# Fitting a minibinder to a charged, aromatic surface

How do you bind a surface where long, charged side chains lie right beside aromatic rings? The charges are comfortable in water and need good partners if they are to give it up, while the rings offer faces to cover and edges that can hydrogen bond. That is the problem posed by our target, an integrase DNA-binding domain-containing protein from Gammaproteobacteria.

Here is the target: MKRSEIKRRPLADTVLATLEPEATAYRELDGNGLYFRVKPNGSKSWELHYKKPDGKWSWLGLGGYGTGDHQLTGAQARQEAAKLRSDSSGGS

And here is our starting minibinder, 66 residues long: MSEEERMERIAKEVLENPEKFRGYSAETLQAIADAMGDVLEENGYYSRAIIDADSILYDILDEIEQ

Predicted structure:
Amino acid sequence: MKRSEIKRRPLADTVLATLEPEATAYRELDGNGLYFRVKPNGSKSWELHYKKPDGKWSWLGLGGYGTGDHQLTGAQARQEAAKLRSDSSGGS
Amino acid sequence: MSEEERMERIAKEVLENPEKFRGYSAETLQAIADAMGDVLEENGYYSRAIIDADSILYDILDEIEQ
């Protein structure tokens, strides 16, 4: 599946499984700052786009994509991102 | 012109000619990426062009820092 074929967010599980690697790494938005990263070697992982207290944006690696041990499905990645966003808002 | 419109124009340049942006300093690239992140957060990650351009800028930043 190509990036240009993505129709909606959050990304369906079939999209996550079938997104094709490209010559350079890329990130696809899943929603609410959560991104799905695909590297040229086919490696797939989750990253959270967040703003630090100093106002600068950064990325937090959440883990690899998958259904195995130490991997995150789309549902698990979204749950982890929501927890982290809730924790980071406490510094208002 | 709104900040979103400004970031859309820069994003299109990043998408069309990423090599131009490899010539900028890490500080300049970070400043652009921060502005794009602010627009994305404010507008609920609506703009596909800004989403993609922001990701490219961070990949360039990673290359510079290596």
């Amino acid at each position: 599946m190509k990036r240009s074929e993505i129709k909606r967010r959050p990304l369906a599980d079939t999209v996550l499984a079938t997104l094709e690697p490209e010559a350079t790494a890329y990130r696809e938005l899943d929603g609410n700052g959560l991104y799905f990263r695909v590297k040229p070697n086919g490696s797939k992982s989750w990253e959270l786009h967040y703003k630090k207290p100093d106002g600068k944006w950064s990325w937090l690696g959440l883990g690899g994509y998958g259904t195995g041990d130490h991997q995150l499905t789309g549902a698990q990645a979204r749950q982890e991102a929501a927890k982290l966003r809730s924790d980071s808002s406490g510094g208002s | 012109m709104s900040e979103e419109e400004r970031m859309e124009r820069i994003a299109k340049e990043v998408l069309e000619n990423p090599e131009k942006f490899r010539g900028y300093s890490a500080e300049t690239l970070q400043a652009i990426a921060d502005a794009m992140g602010d627009v994305l957060e404010e507008n609920g990650y609506y703009s596909r062009a800004i989403i993609d351009a922001d990701s490219i800028l961070y990949d360039i930043l990673d290359e510079i820092e290596q």

Every structure and every change in binding you will meet is computed, not measured.

The binder lays its third and fourth helices across the target's strands. From helix 3, Asp34, Asp38 and Glu41 gather around target Trp57 and the nearby Lys51 and Lys56. From helix 4, Asp52, Ser55 and Asp59 meet target arginines, while Tyr58 rests against target Trp57 and Trp59. Each variant is made from the best design so far, the incumbent, and judged against it.

## D34A

Carrying D34A, the design is predicted to be a weaker binder than the incumbent. Asp34, on helix 3, leans on target Lys56 and hydrogen bonds to the backbone of Trp57. Alanine's side chain cannot make that bond, a plausible cost, although the variant has no reliable bound structure to inspect.

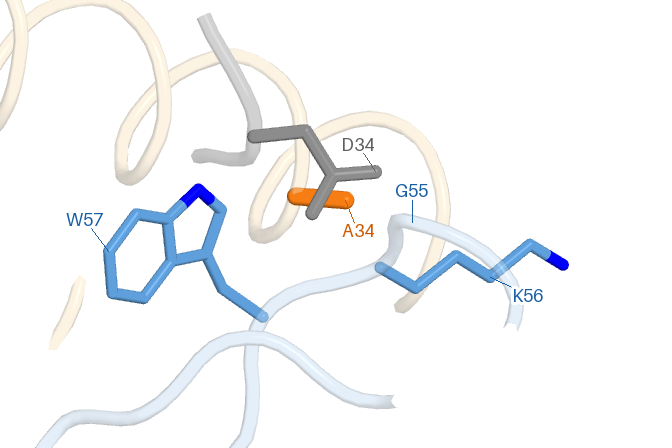
D34A beside target Gly55, Lys56 and Trp57, with the old side chain in gray, the new one in orange and target residues in blue. These views use one predicted model apiece and draw its polar contacts as dashes; a bond that most other predictions lack is treated as absent in the text.

## Q30I

As a result of Q30I, predicted affinity toward the target is lost. Gln30, a turn earlier on helix 3, only grazes target Trp57, yet with isoleucine there the binder cannot be placed with confidence. So faint a contact does not explain the loss.

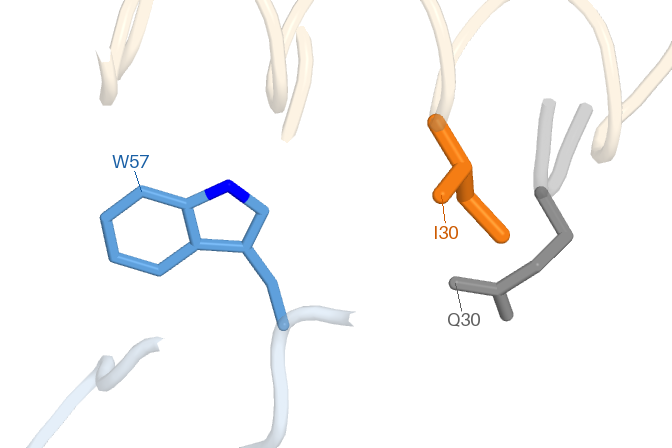
Q30I next to target Trp57.

## G37F

The G37F mutation seems to hurt predicted binding. Gly37, also on helix 3, lies just within reach of target His49 and Trp57. The variant's docking is uncertain, but we might infer that the helix passes too close here to admit a ring.

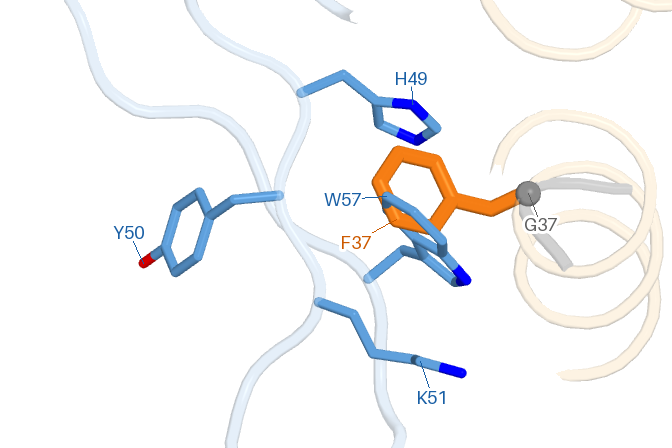
G37F laid onto the earlier design's pose, with target His49, Tyr50, Lys51 and Trp57.

## S55G

With S55G, we expect a weaker binder than the incumbent. Ser55, on helix 4, sits against target Arg27 and hydrogen bonds to it, partly through backbone atoms. No convincing complex emerges with glycine, perhaps because it removes the hydroxyl and also loosens the helix.

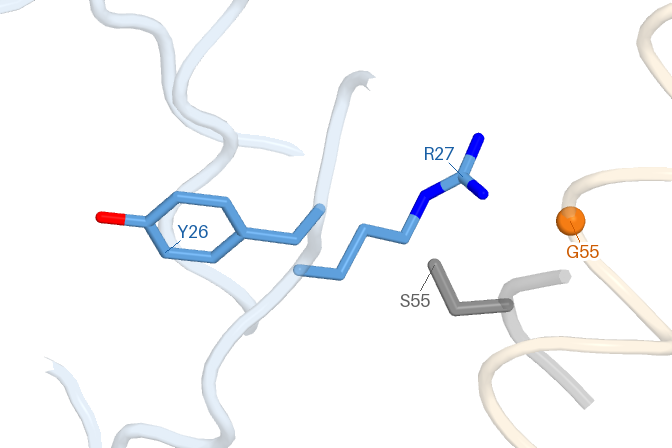
S55G with target Tyr26 and Arg27.

## G37M and S55Y

As a result of G37M and S55Y together, computed affinity falls. Both small residues become bulky, one facing target His49 and Trp57, the other facing target Arg27, and the binding mode becomes unclear. Crowding is a reasonable guess, but we cannot divide the blame between them.

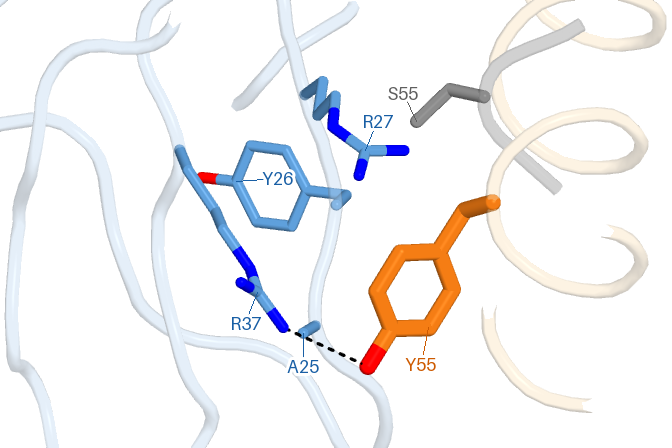
S55Y among target Ala25, Tyr26, Arg27 and Arg37.

## D54K and Y58F

The pairing of D54K and Y58F seems to hurt in the prediction. On helix 4, lysine reverses the charge of Asp54, which brushes target His49 and Trp59. Phenylalanine removes the hydroxyl through which Tyr58 can bond to the backbone of target Trp57. Either could matter, and the new contacts are too uncertain to tell us which.

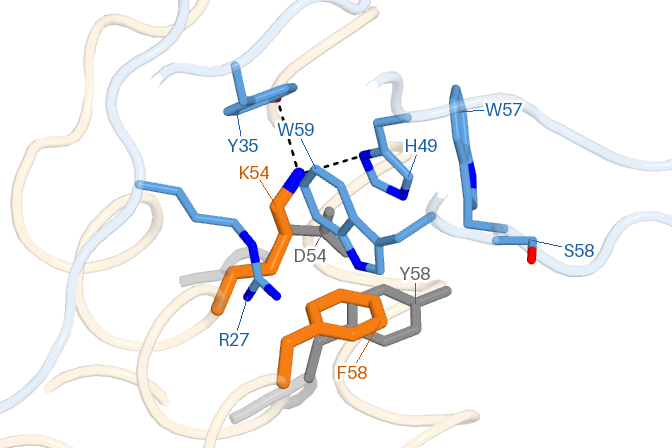
D54K and Y58F with target Arg27, Tyr35, His49, Trp57 and Trp59.

## D34W

Carrying D34W, the binder is modelled as weaker than the incumbent, which is still our starting design. Tryptophan offers more surface than aspartate, but yields no trustworthy arrangement on the target. Since small and large replacements both lose, the likely issue is Asp34's bond to the target Trp57 backbone.

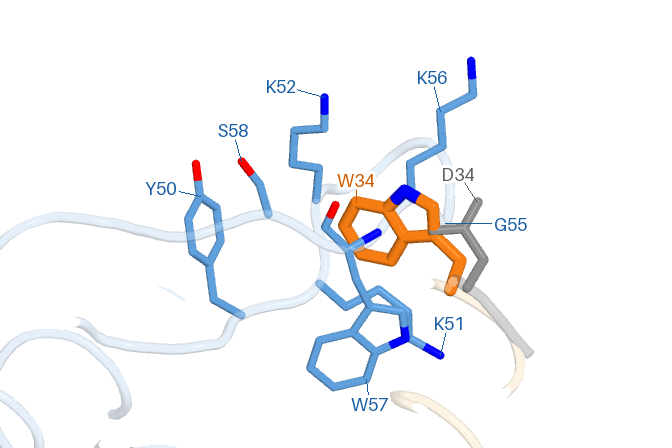
D34W superimposed on the earlier design's pose, near target Lys51, Gly55, Lys56 and Trp57.

## A33E

As a result of A33E, a great deal of predicted affinity is gained, and we have a new incumbent. Ala33, on helix 3, skims target Trp57, and glutamate itself only skims His49, Trp57 and Trp59.

So look at what happens elsewhere. Binder Glu41 gains hydrogen bonds to target Tyr35 and His49, and binder Gln30 settles against target Lys56. Meanwhile Tyr45, in the binder's loop, stops packing against target Leu29, Gly33 and Tyr35. The benefit appears to be indirect, perhaps a better seating of helix 3.

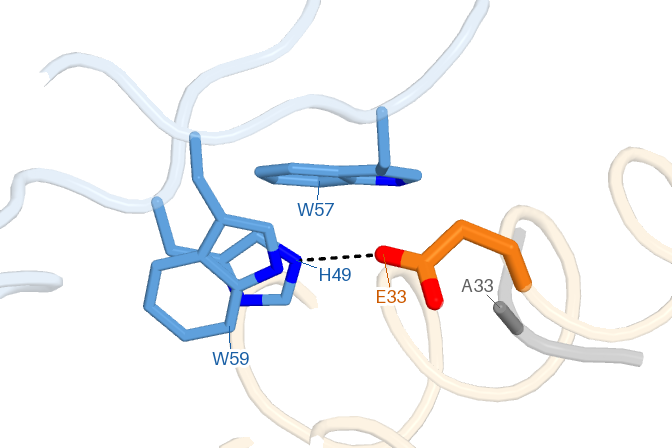
A33E facing target His49, Trp57 and Trp59.

## D52Q

The D52Q mutation seems to hurt predicted binding badly. Asp52, on helix 4, forms a salt bridge with target Arg3, whereas neutral glutamine hardly meets it. Binder Glu41 also loses its bonds to target Tyr35 and His49. Binder Tyr45 and Tyr58 pick up some packing, but apparently that is poor compensation for the polar contacts.

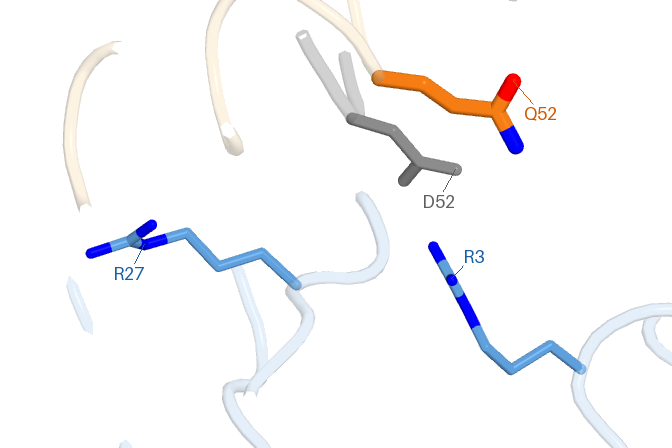
D52Q with target Arg3 and Arg27.

## D34F

Carrying D34F, the design is expected to bind more weakly than the incumbent. Phenylalanine lies against target Gly55, giving up aspartate's contact with Lys56 and its bond to the Trp57 backbone. Among other shifts, binder Gln30 loses a bond to that same backbone. Alanine, tryptophan and phenylalanine all suggest that this position needs a polar group.

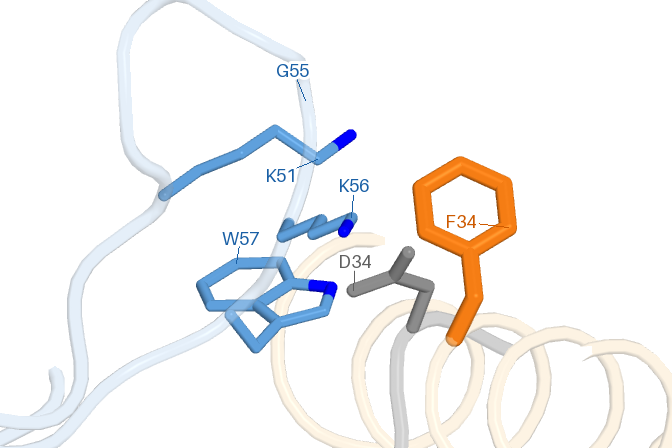
D34F beside target Lys51, Gly55, Lys56 and Trp57.

## D59V

As a result of D59V, computed affinity drops sharply. Asp59, on helix 4, pairs with target Arg27 and Arg37, while valine finds no lasting partner. The backbone hydrogen bond between binder Ser55 and target Arg27 goes too. Taking negative charge away from these arginines probably accounts for much of the damage.

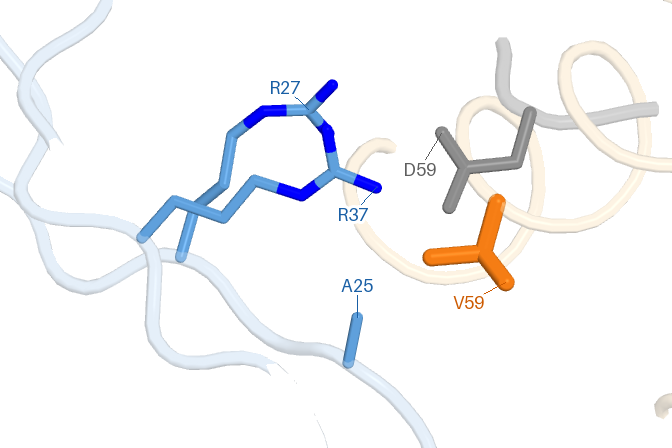
D59V near target Ala25, Arg27 and Arg37.

## S55T

The S55T mutation seems to help predicted binding, and it joins A33E in the incumbent. Threonine keeps a hydrogen bond to target Arg27, though serine's backbone bond and packing there disappear, as does binder Asp59's salt bridge to that arginine. In exchange, binder Ile51 rests on target Arg27, and binder Arg48 lies along target Arg3 and bonds to its backbone. The added methyl may adjust the fit of helix 4 while preserving a useful hydroxyl.

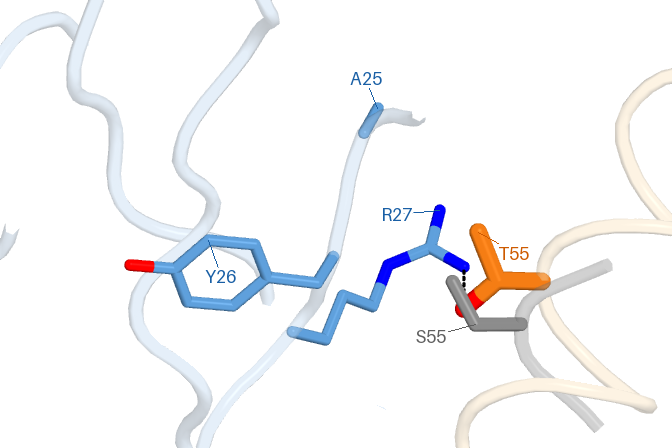
S55T against target Ala25, Tyr26 and Arg27.

## Y58T

Carrying Y58T, the binder is predicted to be far weaker than the incumbent. The ring of Tyr58 lies against target Trp59, which the shorter threonine scarcely reaches. Binder Glu41 again loses its bonds to target Tyr35 and His49, so the disturbance seems to spread from helix 4 to helix 3.

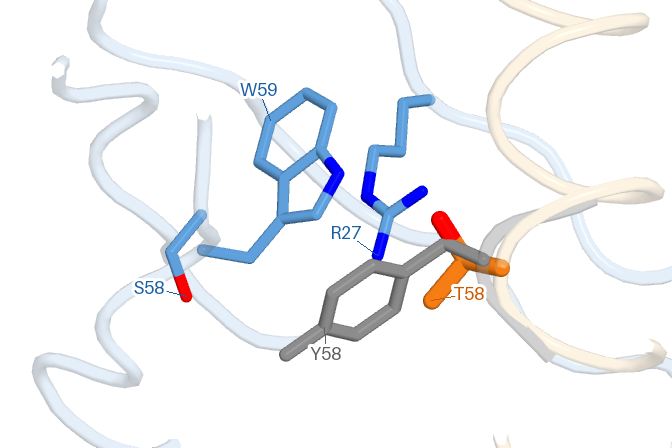
Y58T with target Arg27, Ser58 and Trp59.

## Y45P and D54N

As a result of Y45P and D54N, much predicted affinity is lost. In the incumbent, Asp54 hydrogen bonds to target Trp59; asparagine makes only glancing contact with it and His49. Loop position 45 has no persistent target contact before or after, though proline could reshape the loop, and neighboring Tyr46 now reaches target Arg9 and Glu28. The lost bond and the altered loop are both suspects.

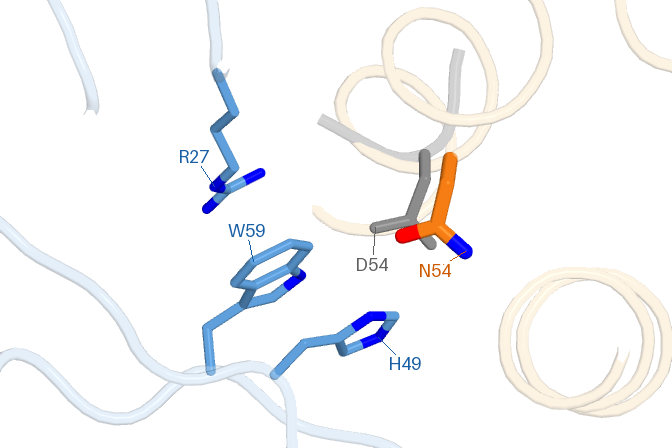
D54N with target Arg27, His49 and Trp59.

## E41M

The E41M mutation seems to hurt severely in the model. Glu41, on helix 3, nestles among target Tyr35, His49 and Trp57, hydrogen bonding to the tyrosine and histidine. Methionine still fits against target Gly33, His49 and Trp57, but makes neither bond, and new contacts from binder Tyr46 do not rescue it. Filling this space is apparently insufficient without the carboxylate.

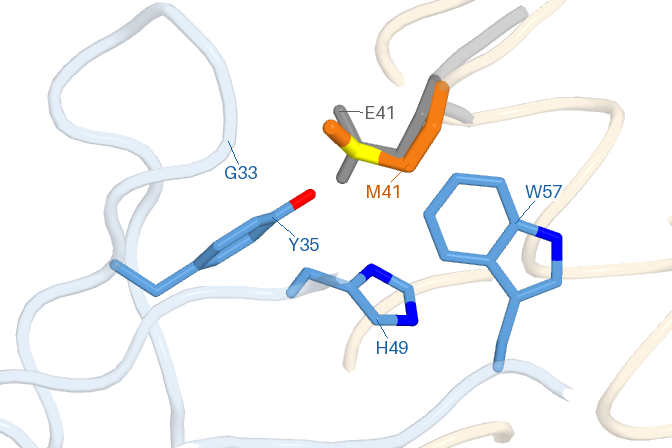
E41M among target Gly33, Tyr35, His49 and Trp57.

## N43R and Y58T

Carrying N43R and Y58T, the design is predicted to be a stronger binder than the incumbent, and both mutations are kept. The contacts do not explain why. Position 43, on helix 3, has no stable hold on the target as either asparagine or arginine. Thr58 again gives up the ring packing against target Trp59, and binder Asp59 loses its salt bridge to target Arg37.

Recall that Y58T alone does far worse on this same incumbent. N43R therefore makes the difference when Thr58 is present, possibly through an effect within the binder. We do not know how it would fare alongside Tyr58.

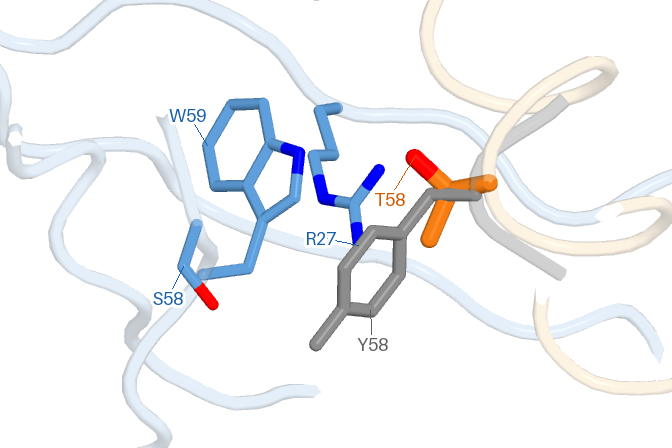
Y58T beside target Arg27, Ser58 and Trp59.

## E42Y

As a result of E42Y, modelled affinity declines. Glu42, on helix 3, contacts target Trp57 and forms a salt bridge with Lys51. Tyrosine packs against both but cannot pair with the charge, which points to the salt bridge as the useful part.

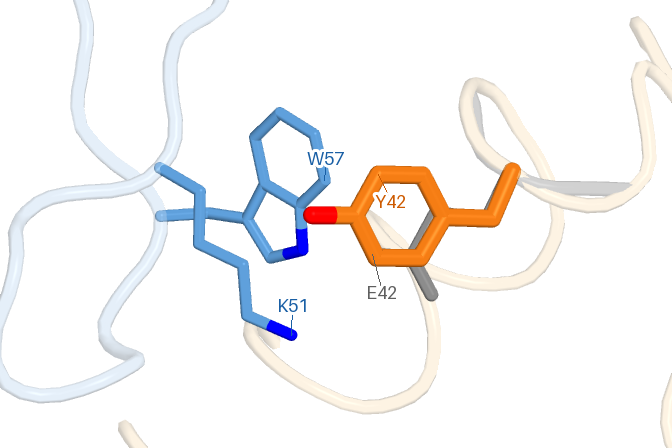
E42Y with target Lys51 and Trp57.

## T55S

The T55S mutation, a return to serine, seems to hurt computed binding. Both residues hydrogen bond to target Arg27, so that bond cannot explain the difference. The result does agree with the earlier comparison, suggesting that threonine's branched shape suits this spot.

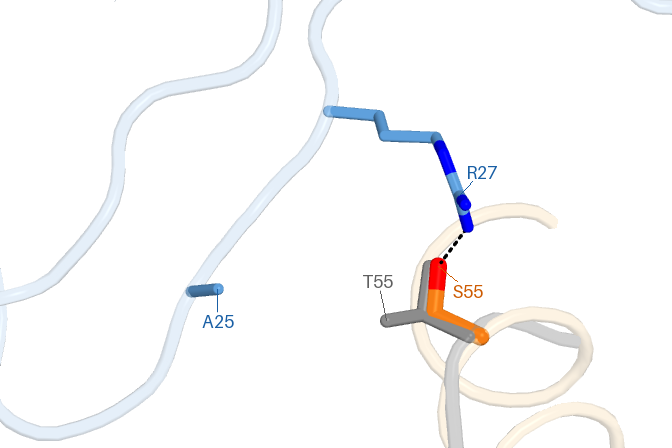
T55S near target Ala25 and Arg27.

## What this target asks of a binder

The best design overall carries A33E, N43R, S55T and Y58T. It is predicted to bind far better than the start, and its interface is modelled with confidence.

Here is its sequence: MSEEERMERIAKEVLENPEKFRGYSAETLQAIEDAMGDVLEERGYYSRAIIDADTILTDILDEIEQ

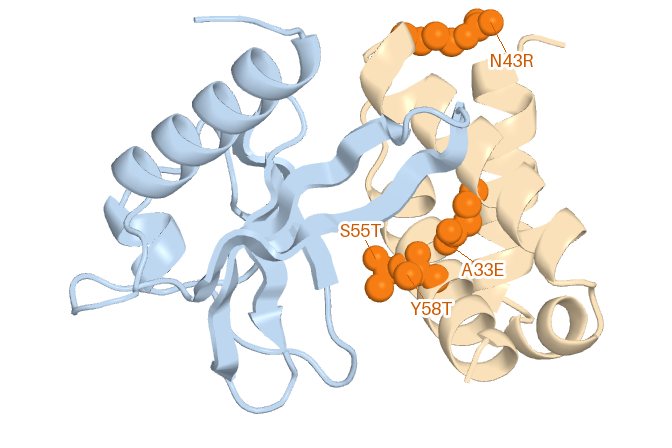
The whole final complex, with the target in pale blue, the binder in pale orange and side chains that differ from the start as orange spheres.

The predictions favor an acidic face on helix 3, even where it meets aromatic rings. Binder Asp34 bonds to the backbone of target Trp57, Asp38 and Glu42 pair with target Lys51, and Glu41 bonds to target Tyr35 and His49. They also favor glutamate at 33, despite its slight direct contact, along with glutamine at 30 and glycine at 37.

On helix 4, they favor Asp52 opposite target Arg3 and a small, branched hydroxyl side chain at 55 opposite target Arg27. Binder Ile51 supplies packing against target Arg27 and Tyr35, and binder Arg48 pairs with target Glu28. Aspartate looks worth keeping at 54, though it is never changed alone, and at 59, though its salt bridges are absent from the final model. Threonine at 58 is favored only in company with Arg43.

What the predictions discourage is bulk at 37, glycine at 55 and, most consistently, trading an interface carboxylate for a hydrophobic side chain. On this surface, they favor keeping the charges paired and the hydrogen bonds satisfied.